The binder covered a mostly helical surface of a tetratricopeptide repeat protein from Campylobacter. One part of this surface offered small hydrophobic side chains beside a lysine, and another offered a leucine among acidic residues.

The target's sequence was: MDAKLYLNKAVMQLSRGLEEGGVQSLKDALKSDGDEASKVQASVILGEYFVMKGEFSQARRHLEAVAENASELEEEYDDLLNDEIYKADLLLDMIDRFGFLAK

The binder, a nanobody, started as: AVQLQASGGGFVQPGGSLRLSCAASGFTFSLRHMGWFRQAPGKEREFVSYISKTGIGIYYADSVKGRFTISRDNSKNTVYLQMNSLRAEDTATYYCAKDKKGLSPLSVEDVEYWGQGTQVTVSS

Structure prediction before any mutation:
Amino acid sequence: MDAKLYLNKAVMQLSRGLEEGGVQSLKDALKSDGDEASKVQASVILGEYFVMKGEFSQARRHLEAVAENASELEEEYDDLLNDEIYKADLLLDMIDRFGFLAK
Amino acid sequence: AVQLQASGGGFVQPGGSLRLSCAASGFTFSLRHMGWFRQAPGKEREFVSYISKTGIGIYYADSVKGRFTISRDNSKNTVYLQMNSLRAEDTATYYCAKDKKGLSPLSVEDVEYWGQGTQVTVSS
């Protein structure tokens, strides 16, 4: 199953409150072949999830993978992933500013 | 109910320009990614352009890159497609498309709702 199908499954599961399944589907998207743009979106959603859980070390790992690769993503995908890159930067700034709220 | 009304199509000579508009209602437009697709007679519906809910995520099919510009005006709940340097192969019915739960509508499977479409005909 390619990254896009796992991402679609994850989004559906999360919309229904299926936390465990949704998070696992996001991880499966990251491990799968194919669509790198879908993997970037999955990384950002995992980053959001871990921020909401107060697990800032895990959140940072996923968000930095996107933010630090921004130039290569822009070269390959033009402006397609600008929202994802922007959100990763925004969330990293929040983690830096409010890191003392970590669980 | 979701409504997507595409307009602005017409007849134009090769090298000409048209601007398509798609007025949206029935959902919170500013929270949804939008796109344009097109379908020539006897062919599959294909991706043309994408714009994210914030307007900063933008993507084009290779066949239209550099000639078409997508934009949106959230105050008017409208997405636009400025089409320049039109060619005969751009002749098609153009459909605006609404995302499926925040997924980027880059293929027909990612679209939740379609507009009725507007005809663009490029002919000498």
């Amino acid at each position: 199953m390619d990254a896009k199908l796992y991402l679609n499954k994850a989004v559906m599961q999360l919309s229904r409150g299926l936390e465990e399944g949704g998070v696992q589907s996001l991880k499966d998207a990251l491990k799968s072949d194919g669509d790198e743009a879908s993997k970037v979106q999955a990384s950002v959603i995992l980053g959001e999830y871990f921020v909401m859980k107060g697990e800032f070390s895990q959140a940072r790992r996923h968000l930095e993978a996107v933010a630090e690769n921004a130039s290569e993503l822009e070269e390959e995908y033009d402006d397609l992933l600008n929202d994802e890159i922007y959100k990763a930067d925004l969330l990293l700034d929040m983690i830096d500013r409010f890191g003392f709220l970590a669980k | 109910a979701v409504q997507l009304q595409a307009s602005g199509g017409g007849f134009v000579q090769p090298g000409g320009s048209l601007r398509l508009s798609c007025a949206a209602s029935g959902f919170t437009f500013s929270l949804r990614h939008m796109g344009w697709f097109r379908q020539a007679p006897g062919k599959e519906r294909e991706f043309v352009s994408y714009i994210s809910k914030t307007g900063i995520g933008i993507y084009y099919a290779d066949s239209v890159k550099g000639r078409f510009t997508i934009s949106r005006d959230n105050s008017k709940n409208t997405v636009y497609l400025q089409m320049n340097s039109l060619r005969a192969e751009d002749t098609a019915t153009y459909y605006c498309a609404k995302d499926k739960k925040g997924l980027s509508p880059l293929s027909v499977e990612d679209v939740e709702y379609w507009g009725q479409g507007t005809q663009v005909t490029v002919s000498s």

All structures and outcomes here were computed, and none was checked by experiment. Residues are numbered sequentially along each chain, without an antibody numbering scheme.

At the start, the binder's CDR2 loop held the acidic stretch, with Tyr50 and Tyr59 against target Leu80, and Ser52, Thr54 and the Gly57 backbone hydrogen-bonded to target Asp83. In CDR3, Leu103 rested on target Leu7, Asn8 and Val11, while Asp110 formed a salt bridge with target Lys4. Each round mutated the best design so far and was compared with it, and mutations were kept only when they came out ahead.

Round 1 combined Lys101Phe with Leu106Thr and scored about level with the start. The lysine had only grazed target Val11 and Ser15, whereas phenylalanine lay against both and against Met12. The smaller threonine gave up most of leucine's contact with target Leu80. A gain and a loss may have cancelled, and neither mutation was kept.

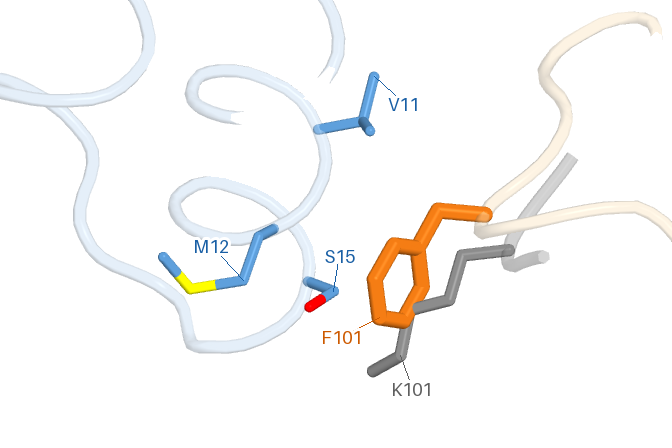
Lys101Phe is shown by target Val11, Met12 and Ser15, with the old side chain gray, the new one orange and target residues blue. The close-ups each come from a single predicted structure, whose polar contacts are dashed; the text goes by what most predictions agree on, which may be fewer bonds.

In round 2, Thr54Ser with Leu103Gly came out far behind in the prediction. The binder could no longer be placed reliably, so there were no new contacts to read. Glycine removed the side chain that had covered target Leu7, Asn8 and Val11, and serine removed a methyl group beside target Asp83. Either loss could have contributed.

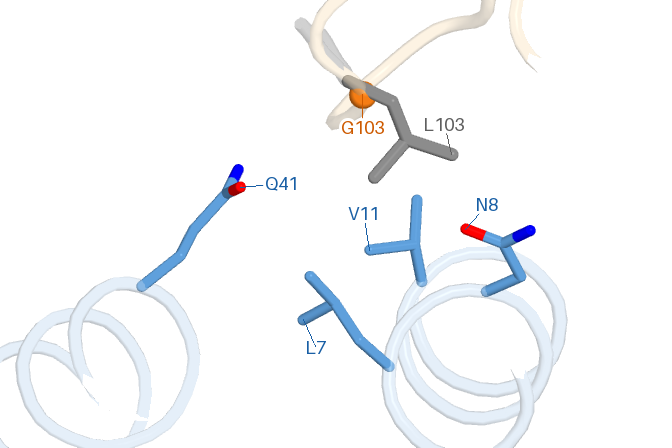
Leu103Gly is overlaid on the earlier pose, near target Leu7, Asn8, Val11 and Gln41.

Round 3 paired Pro105Ile with Leu106Thr and scored above the start, becoming the best design so far. This time binder Thr106 stayed against target Leu80 and also hydrogen-bonded to target Lys4, which a leucine side chain cannot do. Binder Ser104 gained hydrogen bonds to target Gln41, and binder Glu109 met target Lys4. The new isoleucine made no lasting contact, so any benefit from replacing proline probably came through the shape of the loop.

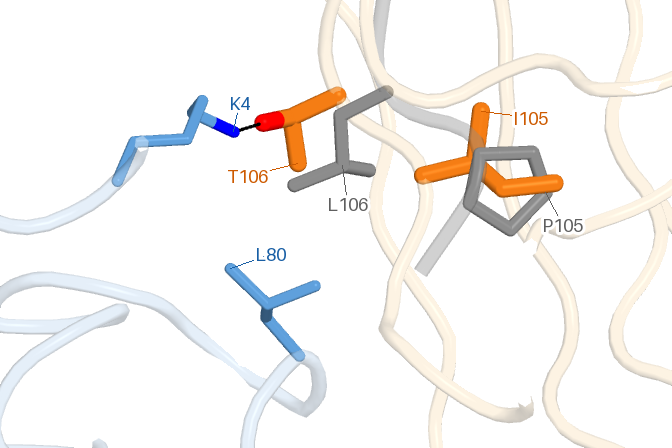
Leu106Thr and Pro105Ile are shown with target Lys4 and Leu80.

Leu103Tyr, alone in round 4, was far inferior by the score. No dependable complex emerged. Leucine had fitted against target Leu7, Asn8 and Val11, and a long, rigid ring tipped with a hydroxyl was probably too large for that space.

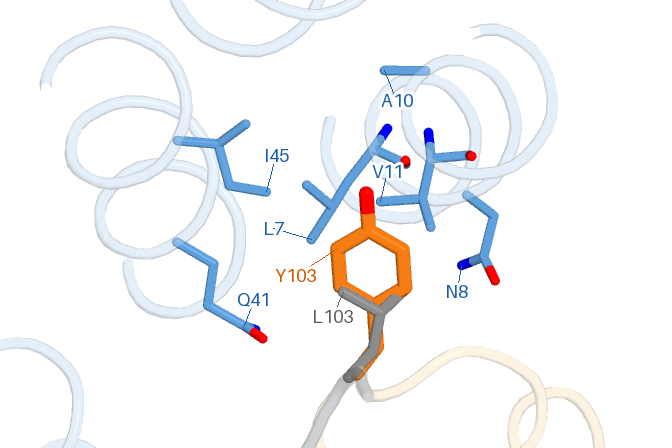
Leu103Tyr is overlaid on the earlier pose, among target Leu7, Val11, Gln41 and Ile45.

Round 5 tried Ser52Gly with Leu103Phe, and the pair scored far below the best design so far, leaving the binding mode uncertain. Glycine removed the hydroxyl available to target Asp83, while phenylalanine brought another ring to the patch around target Leu7. The two effects could not be separated.

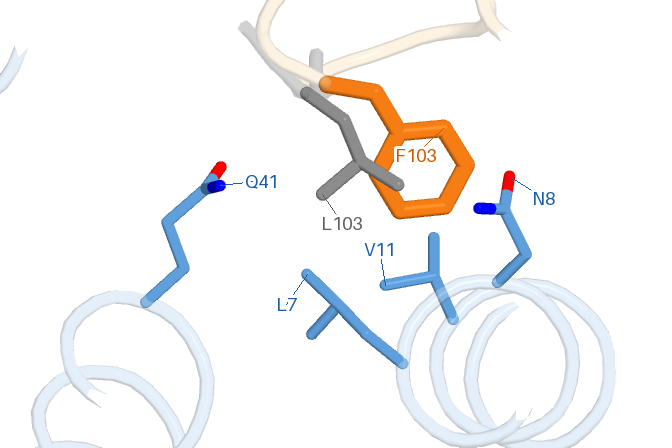
Leu103Phe is overlaid on the earlier pose, beside target Leu7, Asn8, Val11 and Gln41.

Leu103Ile and Ile105Pro, in round 6, were together expected to reduce affinity greatly. The model gave no trustworthy placement. Isoleucine kept leucine's size and hydrophobicity by target Leu7 and Val11 but moved the branch point, while the returning proline restricted the backbone. The stiffer loop may have been responsible, although this pair could not establish that.

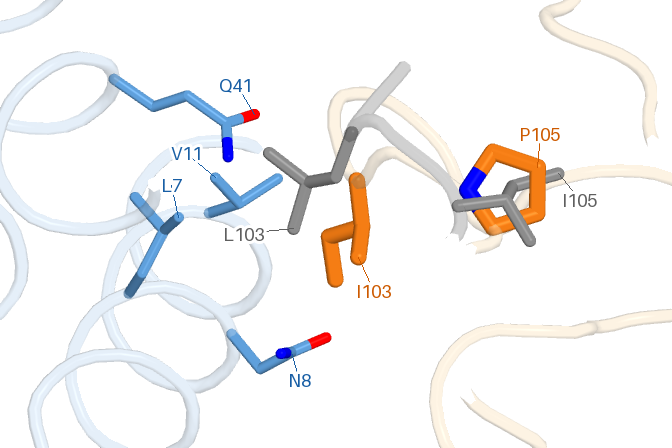
Leu103Ile and Ile105Pro are overlaid on the earlier pose, with target Leu7, Asn8, Val11 and Gln41.

Round 7 made the single mutation Tyr50Phe, which fell far behind in the prediction. Tyrosine had leaned on target Leu80, and removing only its hydroxyl left the binder without a reliable position. No hydrogen bond from that hydroxyl to the target had been seen, so the contacts did not explain the loss.

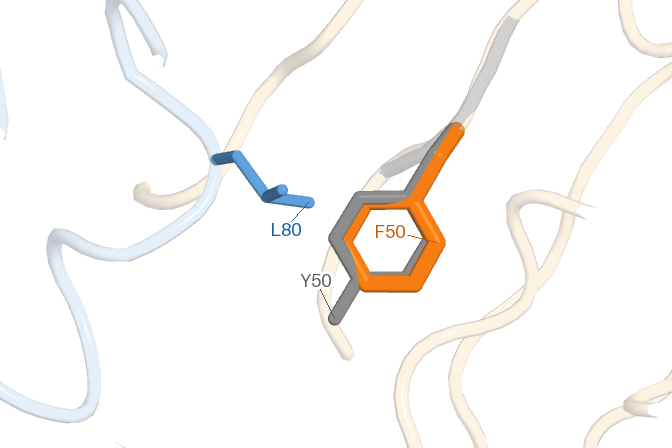
Tyr50Phe is overlaid on the earlier pose, next to target Leu80.

In round 8, Gly57Arg with Asp110Met scored far below the best design so far and yielded no convincing complex. The glycine backbone had bonded to target Asp83, a close approach that arginine may have crowded. Methionine, being uncharged, could not replace aspartate's salt bridge to target Lys4.

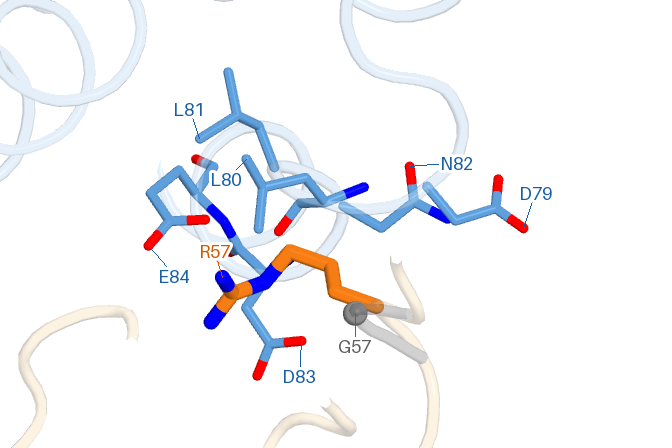
Gly57Arg is overlaid on the earlier pose, along target Asp79 through Glu84.

Round 9 tested Lys101Phe alone, and it came out far ahead in the prediction and was carried forward. Where lysine had merely brushed target Val11, the ring lay across target Val11, Met12 and Ser15. Burying this largely nonpolar surface apparently outweighed the loss of contact between binder Ile56 and target Tyr86, and between binder Glu109 and target Lys4. The same mutation had brought no net gain in round 1, with proline still at binder position 105, suggesting that its value depended on the surrounding loop.

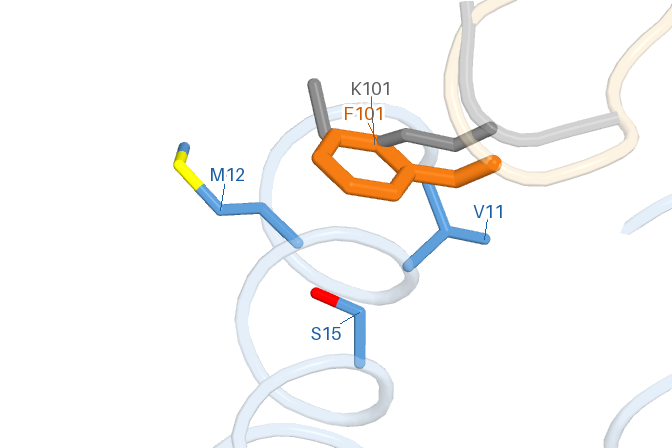
Lys101Phe is shown with target Val11, Met12 and Ser15.

Ile56Val with Tyr59Trp, in round 10, was inferior by the score. Valine preserved the backbone hydrogen bond and packing with target Asn82 but no longer reached target Asp83. Tryptophan touched the same target residues as tyrosine, namely Tyr77, Asp78 and Leu80, so its extra bulk found no new partner.

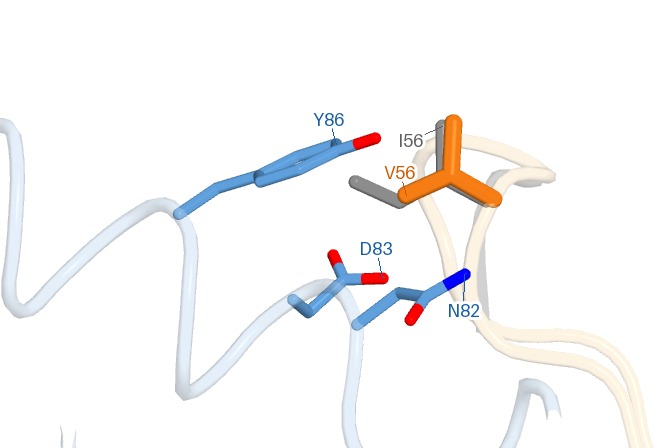
Ile56Val is shown with target Asn82, Asp83 and Tyr86.

Round 11 isolated Leu103Gly, which was expected to reduce affinity sharply. With no side chain there to cover target Leu7, Asn8 and Val11, the binder had no settled placement. This mutation was thus enough to cause a large loss by itself, consistent with the position being a hydrophobic anchor.

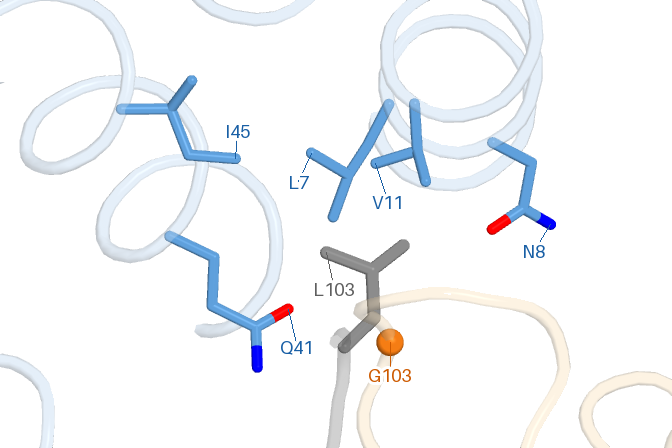
Leu103Gly is shown among target Leu7, Asn8, Val11, Gln41 and Ile45.

In round 12, Ile56Asn left the score essentially unchanged and was not kept. The backbone hydrogen bond to target Asn82 survived, but packing against target Asn82 and Asp83 disappeared. So did the bonds from binder Gly57 to target Asp83 and from binder Ser107 to target Lys4. These lost contacts seemed to contribute little overall.

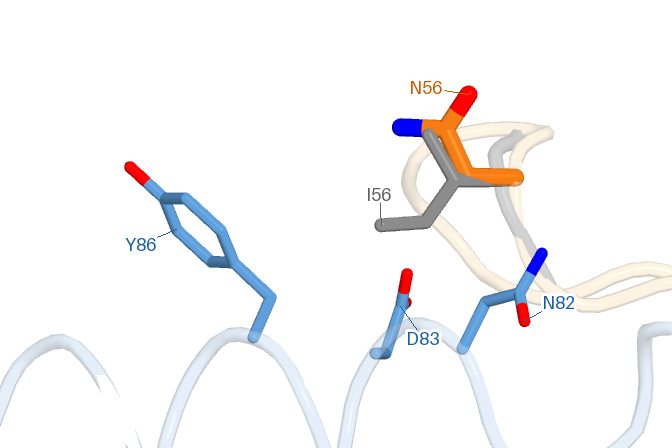
Ile56Asn is shown beside target Asn82, Asp83 and Tyr86.

Round 13 joined Leu103His to Thr106Ala and ended far behind in the prediction, with no credible arrangement of the chains. Histidine brought a polar ring to target Leu7 and Val11. Alanine lacked threonine's hydroxyl for target Lys4 and offered less surface to target Leu80. Both were plausible costs.

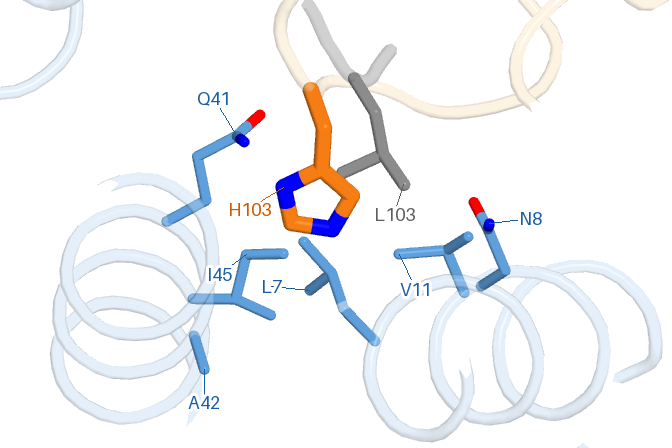
Leu103His is overlaid on the earlier pose, among target Leu7, Val11, Gln41 and Ile45.

Phe101Gly, in round 14, scored far below the best design so far. Removing the ring from target Val11, Met12 and Ser15 left the complex poorly defined. Since lysine had supported a pose with very little contact, glycine may also have made the loop too flexible.

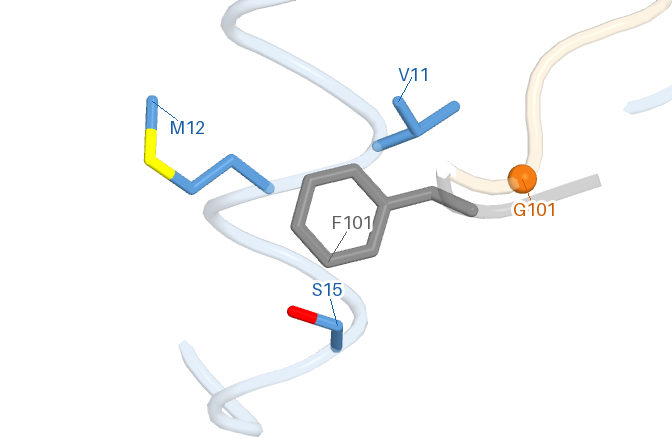
Phe101Gly is overlaid on the earlier pose, by target Val11, Met12 and Ser15.

Round 15 introduced Asp110Ile, which was far inferior by the score. Isoleucine touched target Asn8, but the salt bridge to target Lys4 vanished, along with the hydrogen bonds that binder Thr106 and Ser107 had made to that lysine. Binder Leu103 also lost target Asn8, and a new bond from binder Ser104 to target Glu84 did not compensate. The aspartate appeared to organize a polar network around the target's positive charge.

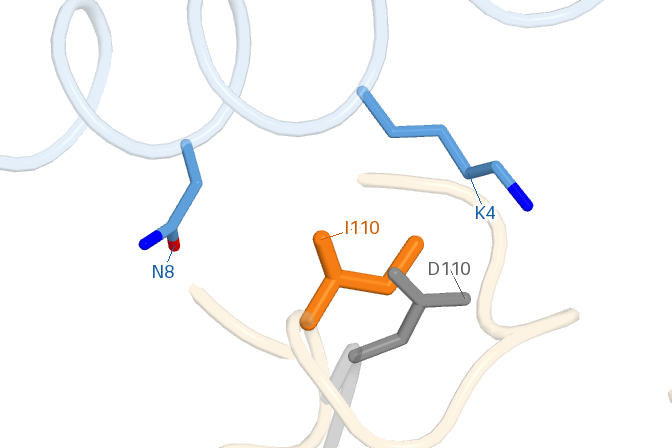
Asp110Ile is shown with target Lys4 and Asn8.

In round 16, Phe101Met with Glu109Gln came out about even in the prediction, and neither was retained. Methionine still covered target Val11 and Ser15, though not Met12. Glutamine settled against target Lys4, which glutamate had only skimmed, while binder Ser107 lost its bond to that lysine. In this pairing, a flexible hydrophobic side chain seemed able to stand in for the ring.

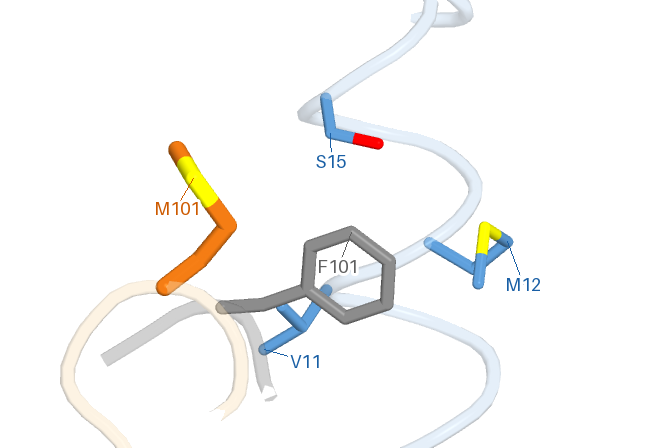
Phe101Met is shown with target Val11, Met12 and Ser15.

Round 17 combined Ile56Asn with Tyr59Met and was expected to reduce affinity substantially. Asparagine again kept only the backbone bond to target Asn82, and binder Gly57 again lost target Asp83. Methionine held target Leu80 but gave up Tyr77 and Asp78. Because Ile56Asn alone had been neutral, the likely cause was losing the broad aromatic face at binder position 59.

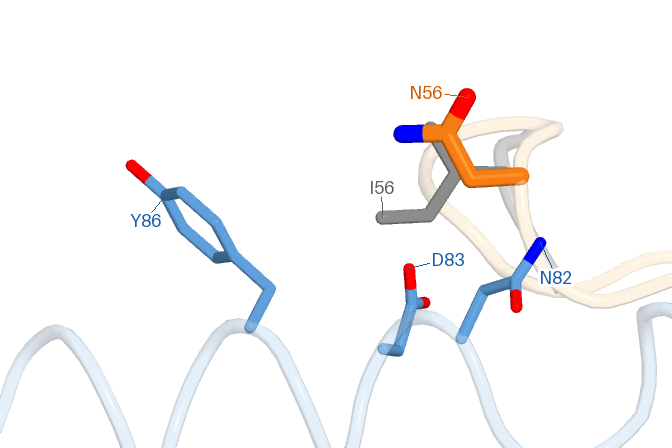
Ile56Asn is shown near target Asn82, Asp83 and Tyr86.

His33Arg with Leu103Ile, in round 18, scored below the best design so far. In CDR1, arginine formed a salt bridge to target Glu84 where histidine had made no stable contact. Isoleucine kept target Leu7 and Val11 but released Asn8, which bonded to binder Lys100. Among other shifts, binder Phe101 lost target Val11, and binder Thr54 stopped packing against target Asp83. The added salt bridge may have come at the expense of fit elsewhere.

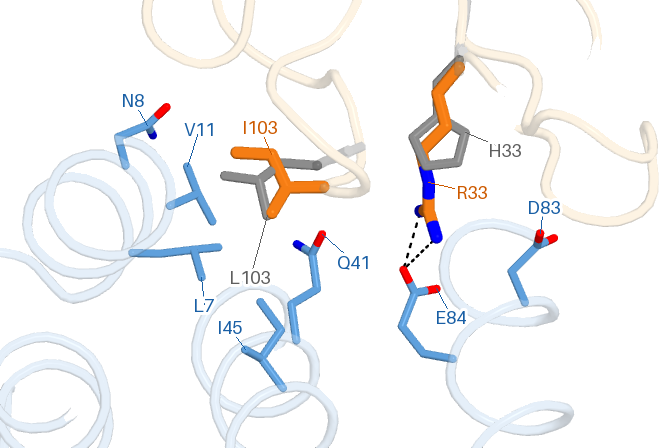
Leu103Ile and His33Arg are shown with target Leu7, Asn8, Val11, Asp83 and Glu84.

Round 19 paired Leu103Ile with Ser104Ala, a combination that was superior by the score and was kept. Isoleucine again covered target Leu7 and Val11, while target Asn8 gained hydrogen bonds from binder Lys100 and Asp110. Alanine lost serine's side-chain bond to target Gln41 but preserved the backbone one, and binder Ser107 lost its bond to target Lys4. Polar partners may have suited the target's asparagine better than leucine had, though neither mutation could be credited alone.

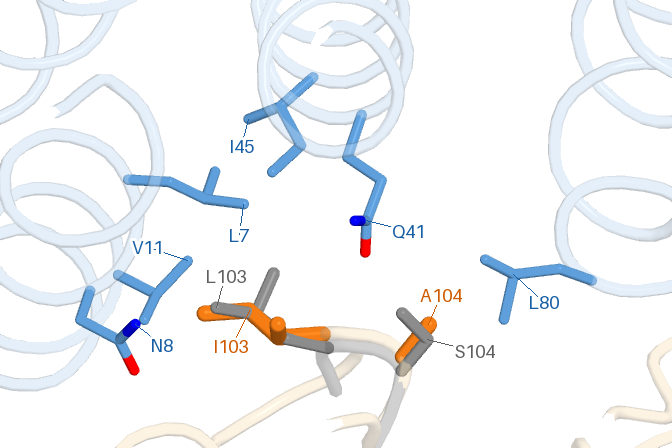
Leu103Ile and Ser104Ala are shown with target Leu7, Asn8, Val11 and Gln41.

The round 19 design was the best overall, scoring far above the start with a confidently predicted interface. It carried Lys101Phe, Leu103Ile, Ser104Ala, Pro105Ile and Leu106Thr, all in CDR3.

Its sequence was: AVQLQASGGGFVQPGGSLRLSCAASGFTFSLRHMGWFRQAPGKEREFVSYISKTGIGIYYADSVKGRFTISRDNSKNTVYLQMNSLRAEDTATYYCAKDKFGIAITSVEDVEYWGQGTQVTVSS

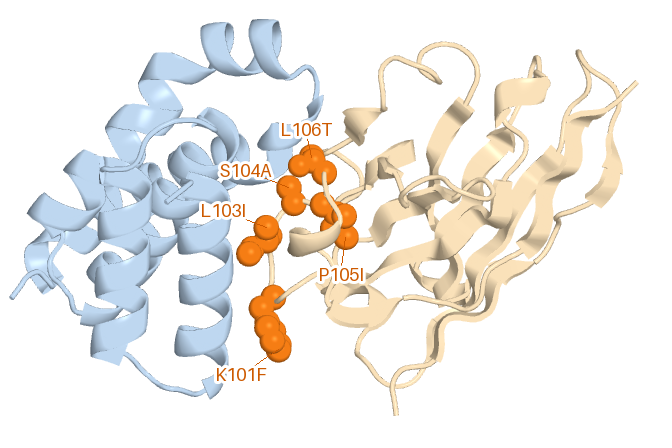
The whole complex is shown with the target pale blue, the binder pale orange and side chains that differ from the start as orange spheres.

In the binder's CDR3, the predictions favored a medium-sized aliphatic side chain at position 103 against target Leu7 and Val11: leucine, or isoleucine in the company of Ala104 and Ile105. They favored a sizeable hydrophobic residue, such as phenylalanine, at 101 near target Ser15. Target Lys4 was best served by aspartate at 110 and threonine at 106, while position 104 could hold target Gln41 through its backbone alone.

In CDR2, they favored keeping Tyr50 and Tyr59 against target Leu80, and the small hydrogen-bonding residues Ser52, Thr54 and Gly57 around target Asp83, although those three were only mutated alongside other positions. Position 56, which bonded through its backbone, was more forgiving. The predictions argued against glycine or rings at binder position 103, glycine at 101, a hydrophobic replacement for Asp110, removal of the Tyr50 hydroxyl, and probably proline at 105 or loss of the ring at 59.